Reading a minibinder interface on a TNase-like protein

The target is a TNase-like domain-containing protein from Alphaproteobacteria, and the sequence may cover just one domain of it.

Target sequence: MVLRIIYISLLLTTYVSADIKIRKQNDLYCYDGDTCYVTYKGKNDKVRLLELDTPEISNPKCEQEYALGIDARNFVNNLISEGVSIKFKTEYNRDFFGRILSYIIVDGENVSKKMVSNGLGVIYDRSNKKDWCE

Starting binder, an 88-residue helical miniprotein: QNLSPEEKLARLSRYLDAALSDPDPDDFMSDPDDPAVQLFRQAVALYERIKRNGATAASIRELDSLVRRLFREQGVESDEEIDRVIAQ

Predicted starting complex, target first:
């Protein structure tokens, strides 16, 4: 039974006929540095950027975390607004909150890697929690 | 899927326990005006009441409804897709 359920679910996942494609830059907006609203093909979804954790904006532990979170949000949205090619690399897996887990590629560059290299995020894993206040 | 109330509760409990234990530092609940965040809070509140007071068939149906509405707010289109996310 478990194997049949997994098999059916994988078939439904792989039958999705179209990738996420935005029509214009304001169809994609990141409300913090690692989480974005996306509108495509009559759908509204949320994307959680893979391999990225950015400072918290809504419930920061300190003023520095808030300021860095605003910088991260501004940086990622600026990349989007100035980008010519925006692509999503995803298998349409969703996290426990229903967000699509995806990389975003802007002009051939991985946004998560660019955020980390600019000091606006860290590589996310479940055991690697940065304290932005220290 | 013709799950018994007990089977539904077991699945929903595993899902909610996993979601509440998720260490994602980007707080899903950071936007209090997001309808999905509001639905998640309602589901958690009902789940805590069920744990304290015991389940009924009605309370299990209500919990299942809240979780399915949460996922539909996030763009999850079908019961089959919702079931897959819950079972992950």

The site is mostly loops. One target loop runs from Arg94 to Arg99 and includes Phe96, Phe97 and Gly98. Around it lie charged target residues: Lys43, Lys46 and Arg48 on strands, and Asp53, Glu56, Arg126 and Lys129 in other loops. Every structure and every change in binding here is computed, and none has been checked by experiment.

Imagine a binder that differs from the starting design only by Ala18Met, in helix 1. How would its affinity compare?

Result: Predicted affinity is roughly unchanged. The binder's alanine packs against target Phe96, and methionine does the same. The longer side chain apparently fits but adds little, so we keep the starting design.

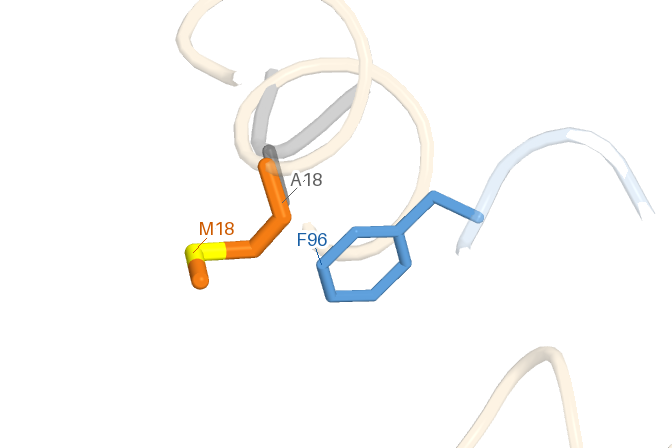
Binder Ala18Met beside target Phe96, with the old side chain in gray, the new one in orange and target residues in blue. These views use one predicted model apiece and draw its polar contacts as dashes; the discussion ignores those that don't recur across predictions.

True or false: Ser30Met, in binder helix 2, would outperform the starting design?

Result: False; it is predicted to underperform. The serine makes a backbone hydrogen bond with target Ser58, while the methionine design cannot be placed reliably. A long greasy side chain may suit this polar region poorly, though a backbone contact alone does not explain the loss.

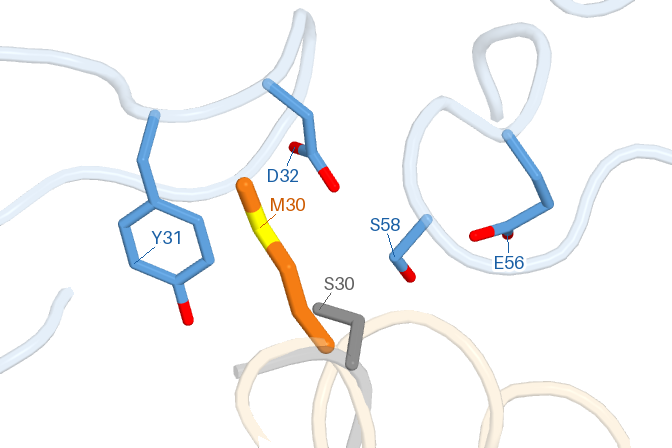
Binder Ser30Met with target Tyr31, Asp32, Glu56 and Ser58.

Does Arg84Gln, in binder helix 5, favour or disfavour binding?

Result: In the prediction it does neither. Neither arginine nor glutamine holds a lasting contact with the target, so this positive charge seems dispensable. The starting design stays.

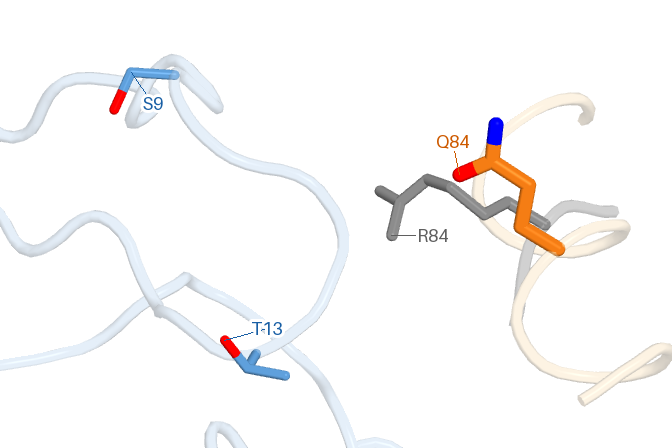
Binder Arg84Gln with target Ser9 and Thr13.

Would Phe71Gln, in binder helix 4, make a stronger or a weaker candidate?

Result: Much weaker, the prediction suggests. The binder's ring lies against target Gly98, and with glutamine no dependable binding arrangement emerges. Glycine has no side chain, so a flat ring can come close to its backbone. A flexible polar amide is probably a poor substitute for that surface.

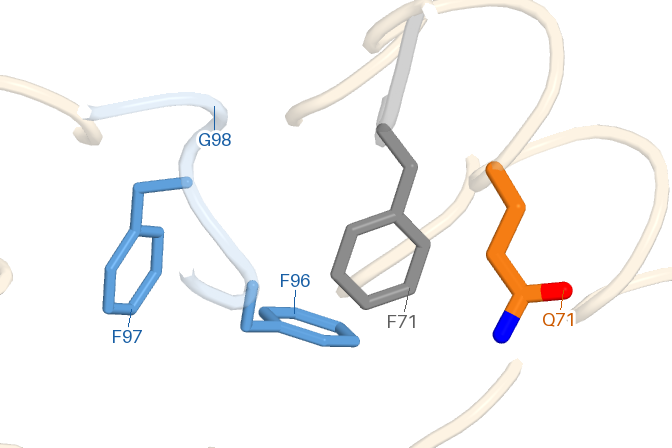
Binder Phe71Gln with target Phe96, Phe97 and Gly98.

What is your call on Gln74Gly, also in helix 4: keep, cut or indifferent?

Result: Cut; predicted binding worsens sharply. The binder's glutamine packs against target Lys46 and Gly98 and hydrogen-bonds to the backbone of Phe97. Glycine has no side chain for either job and may also loosen the helix. Its design has no trustworthy placement on the target.

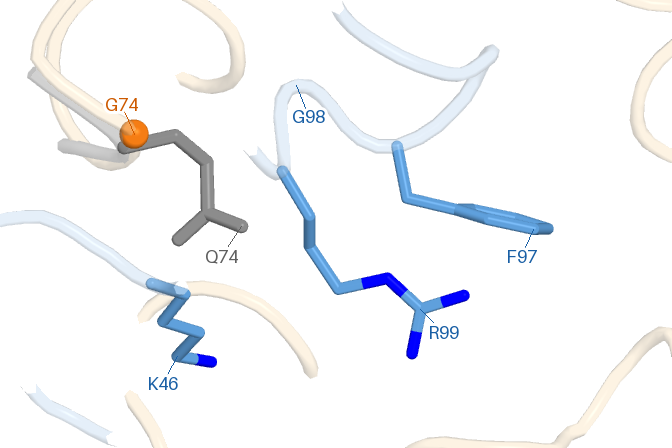
Binder Gln74Gly, laid onto the earlier design's pose, with target Lys46, Phe97, Gly98 and Arg99.

Suppose the only change is Asp34Ser, in a binder loop. Where does affinity go?

Result: It is predicted to stay comparable. The aspartate's salt bridge to target Lys46 disappears, and serine makes no steady contact. However, the binder shifts, and its Asp26 now pairs with Lys46 and hydrogen-bonds to target Tyr31. Another acid stepping in may offset the loss. We still keep the starting design.

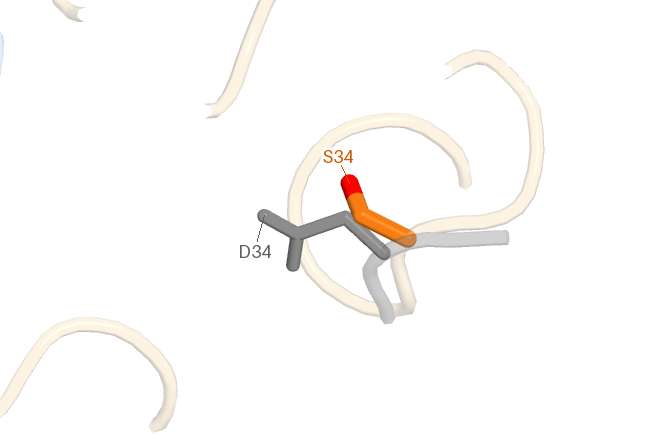
Binder Asp34Ser, with the old binder laid onto the variant's pose and no target residue near enough to draw.

True or false: Val76Tyr, in the loop after binder helix 4, would beat the starting design?

Result: False; it is predicted to fall far behind. Valine packs against target Arg94, whereas the tyrosine design finds no convincing fit. Aromatic rings often stack well on arginine, but this spot may only have room for something compact.

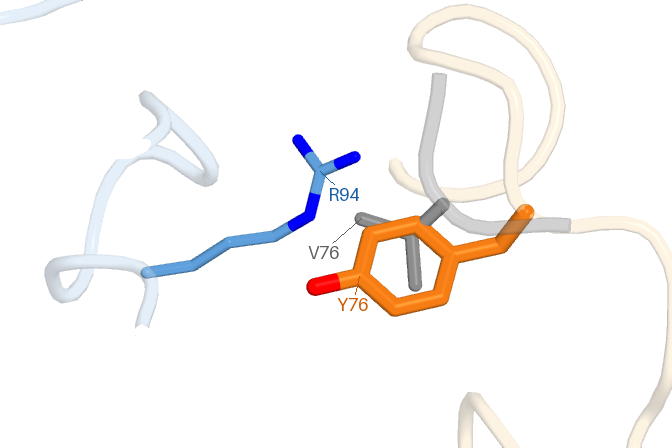
Binder Val76Tyr beside target Arg94.

Back in helix 1, does Ala18Gly help or hinder binding?

Result: It hinders predicted binding. Alanine and methionine both reach target Phe96, but with glycine the modelled complex becomes uncertain. The position probably needs at least a methyl group against that ring, and glycine's flexibility may also unsettle the helix.

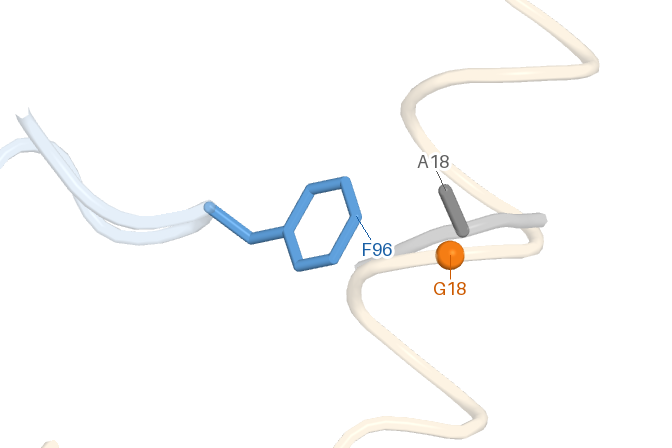
Binder Ala18Gly beside target Phe96.

Is Phe28Ile, in binder helix 2, a stronger or a weaker candidate?

Result: Weaker, by the prediction. The binder's phenylalanine packs against target Phe97, and the isoleucine design has no reliable pose. Both residues are hydrophobic, so shape is the likely issue: a shorter, branched side chain cannot offer the same broad face.

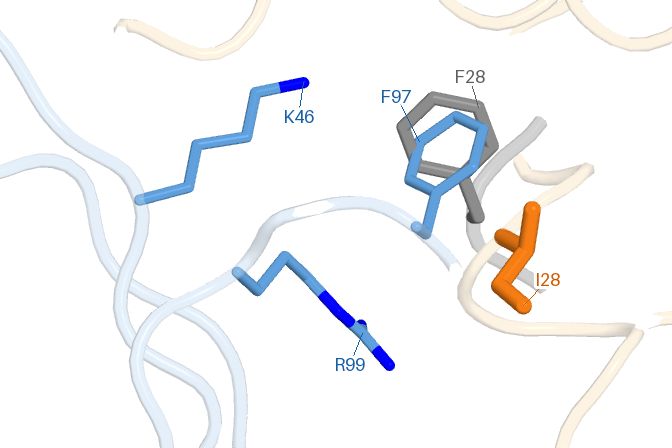
Binder Phe28Ile with target Lys46, Phe97 and Arg99.

Keep, cut or indifferent: Gln88Ala, at the binder's C-terminus?

Result: Cut; computed binding worsens. The glutamine hydrogen-bonds to the backbone of target Arg94 and packs against Phe96. Alanine lacks both the amide and the reach, which may be why its design cannot be positioned with confidence. Even a terminal residue can matter.

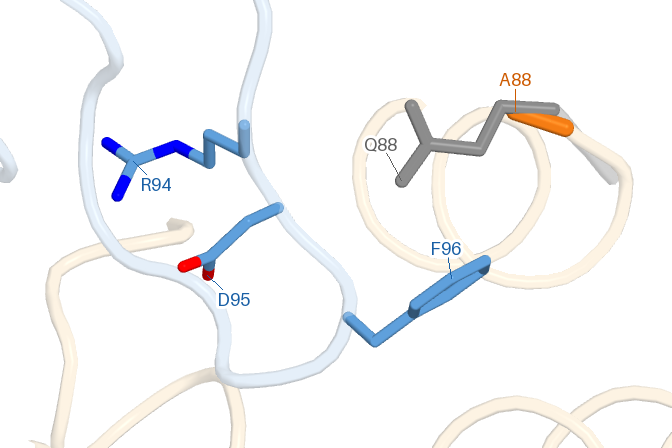
Binder Gln88Ala with target Arg94, Asp95 and Phe96.

Picture the starting design with only Glu80Gln, in helix 5. How does its affinity compare?

Result: It is expected to be about the same. Neither side chain engages the target steadily. A hydrogen bond appears elsewhere, between binder Asp27 and target Thr35, without evident benefit. The mutation is not carried forward.

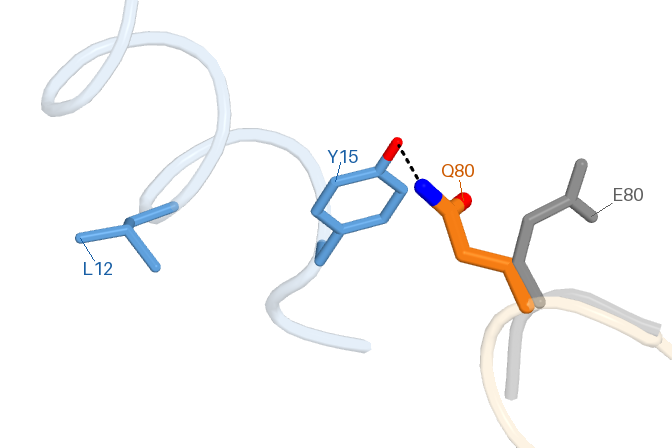
Binder Glu80Gln with target Leu12 and Tyr15.

True or false: Pro25Ala, in binder helix 2, would outperform the starting design?

Result: True, and by a large predicted margin. Proline has no steady target contact, whereas alanine packs against target Phe97. Binder Phe28 also gains packing on target Arg99, while binder Pro23 and Gln74 lose theirs on target Arg126 and Lys46, respectively. Removing proline's rigid ring may let this stretch settle more closely around Phe97. This becomes the best design so far, and we build on it.

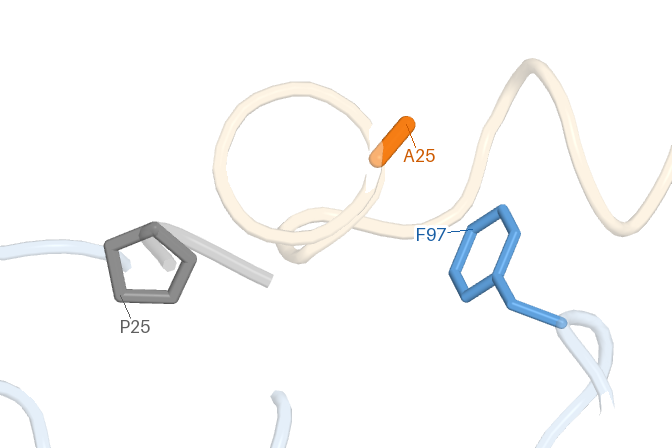
Binder Pro25Ala beside target Phe97, with the old binder laid onto the variant's pose.

On that background, does Phe71Tyr in helix 4 favour or disfavour binding?

Result: It disfavours binding in the prediction. Tyrosine keeps the packing on target Gly98 and even adds a hydrogen bond to the backbone of Phe96, so the contacts do not explain the decline. Burying a hydroxyl may cost more than the bond repays. Both tyrosine and glutamine bring polarity here, and both trail phenylalanine.

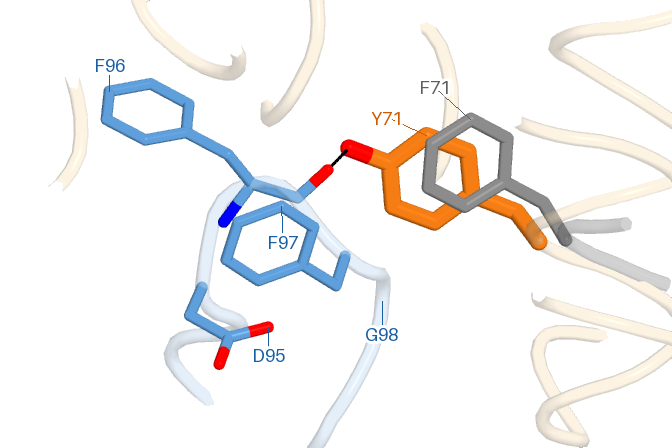
Binder Phe71Tyr with target Asp95, Phe96, Phe97 and Gly98.

Would Asp24Tyr, in the loop before binder helix 2, be a stronger or a weaker candidate?

Result: Neither; it is predicted to be equivalent. The aspartate forms salt bridges with target Arg48, Arg99 and Lys129, but also sits near the like charges of target Asp53 and Asp95. Tyrosine instead packs on target Leu101, Tyr124 and Arg126, while binder Asp27 takes up Lys129. New packing and relief from repulsion plausibly balance the lost attraction. Asp24 stays.

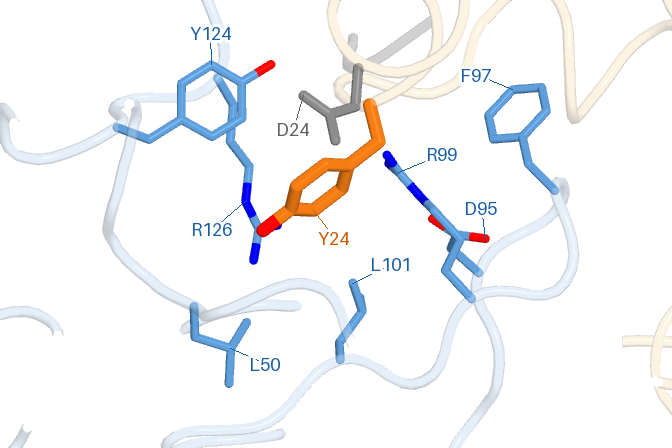
Binder Asp24Tyr, with the old binder laid onto the variant's pose, among target residues including Asp95, Arg99, Leu101, Tyr124 and Arg126.

Your call on Tyr15His, in binder helix 1: keep, cut or indifferent?

Result: Cut; predicted binding drops steeply. Tyrosine both packs on target Phe96 and hydrogen-bonds to its backbone, while histidine keeps only the packing. The binder shifts, and its Ala18 and Asp22 lose touch with Phe96 as Leu16 gains it. The smaller ring probably cannot reach the backbone to hold this arrangement in place.

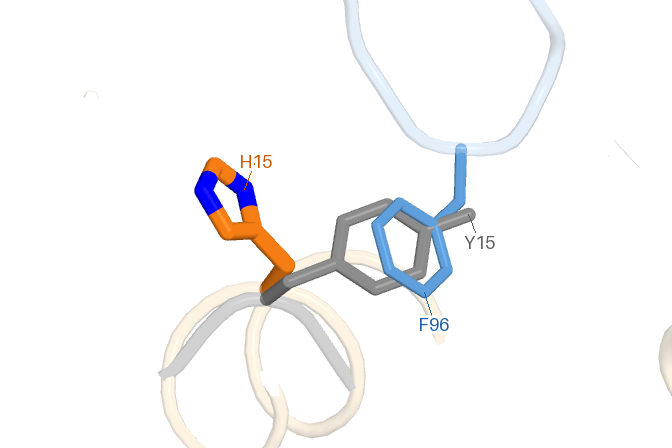
Binder Tyr15His beside target Phe96, with the old binder laid onto the variant's pose.

Imagine the best design so far with only Leu70Phe added, in helix 4. How would its affinity compare?

Result: Predicted affinity is higher. Leucine only grazes target Phe97, whereas phenylalanine packs against it, probably filling space that was left open. Elsewhere, binder Gln74 gains a hydrogen bond to target Lys46, binder Ser30 packs on target Asn59, and binder Asp27 trades a salt bridge with target Arg99 for one with Lys129. The design carrying Pro25Ala and Leu70Phe is now the best so far.

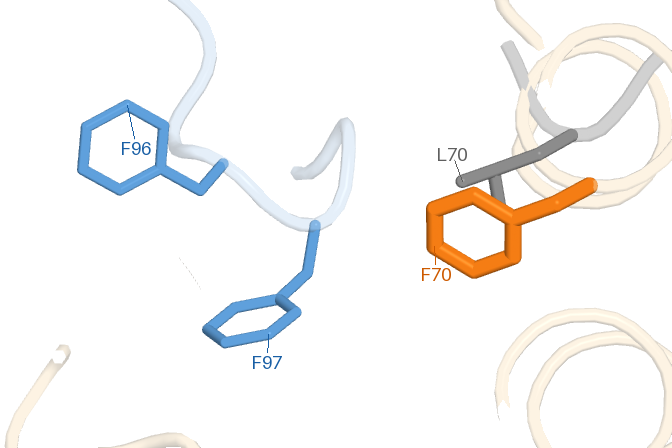
Binder Leu70Phe with target Phe96 and Phe97.

True or false: Asp27Glu, in binder helix 2, would outperform that design?

Result: False; the two are predicted to tie. Either acid pairs with target Lys129 and packs on Glu56, despite the like charges of target Glu56 and Asp53. The longer glutamate also approaches target Asp32 and Asp34, so its extra reach finds only more negative charge. We retain Asp27.

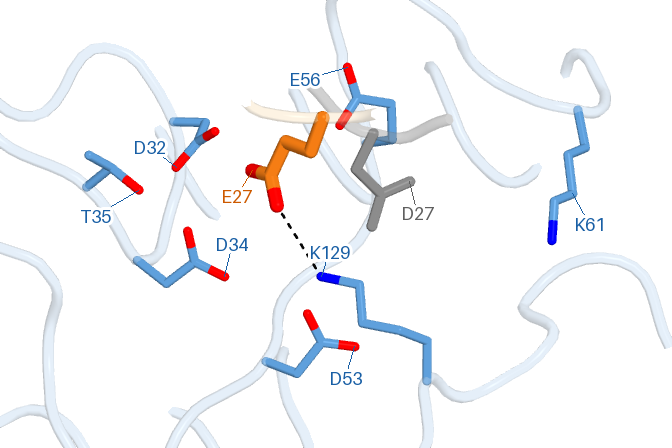
Binder Asp27Glu with target residues including Asp32, Asp34, Asp53, Glu56 and Lys129.

Does Ala18Asn, in binder helix 1, favour or disfavour binding?

Result: Neither, according to the prediction. Asparagine packs on target Phe96 just as alanine does. Considering methionine and glycine too, having a side chain here seems to matter more than its size or polarity. Alanine stays.

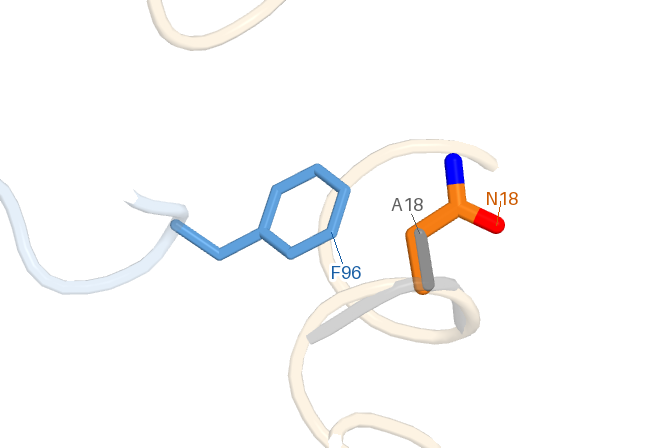
Binder Ala18Asn beside target Phe96.

The best design overall carries Pro25Ala and Leu70Phe. It is predicted to bind far better than the starting design, and its interface is modelled with confidence.

Final sequence: QNLSPEEKLARLSRYLDAALSDPDADDFMSDPDDPAVQLFRQAVALYERIKRNGATAASIRELDSLVRRFFREQGVESDEEIDRVIAQ

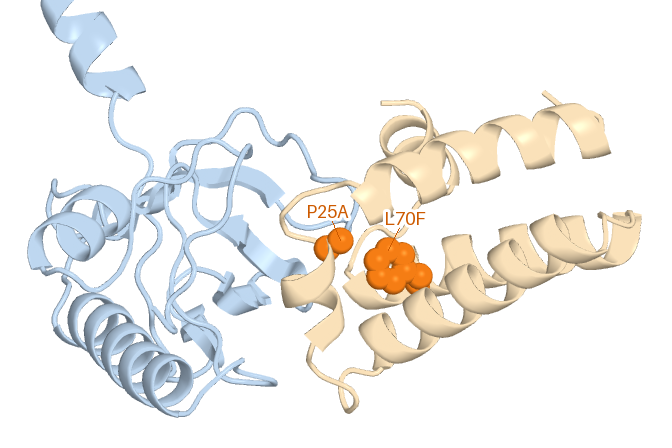
The whole final complex, with the target in pale blue, the binder in pale orange and the side chains that differ from the start as orange spheres.

So what does this target want? The predictions favour close, nonpolar packing around its Phe96, Phe97 and Gly98. Both improvements add contact with target Phe97, through a small alanine at binder position 25 and a phenylalanine at 70, alongside binder Phe28 and Phe40. Phenylalanine is preferred to isoleucine at 28, and to glutamine or tyrosine at 71, against target Gly98.

They also favour polar groups long enough to reach that loop's backbone: binder Tyr15 to target Phe96, binder Gln74 to target Phe97, and binder Gln88 to target Arg94. Binder position 18 needs some side chain against Phe96, and a compact valine suits position 76, beside Arg94.

The charged surroundings look more forgiving. Individual changes at binder positions 24, 27, 34, 80 and 84 leave predicted binding level, even when salt bridges are lost. What the predictions argue against is glycine at binder position 18 or 74, proline at 25, methionine at 30, tyrosine at 76, added polarity at 71, and shortening the side chains that grip the target's backbone.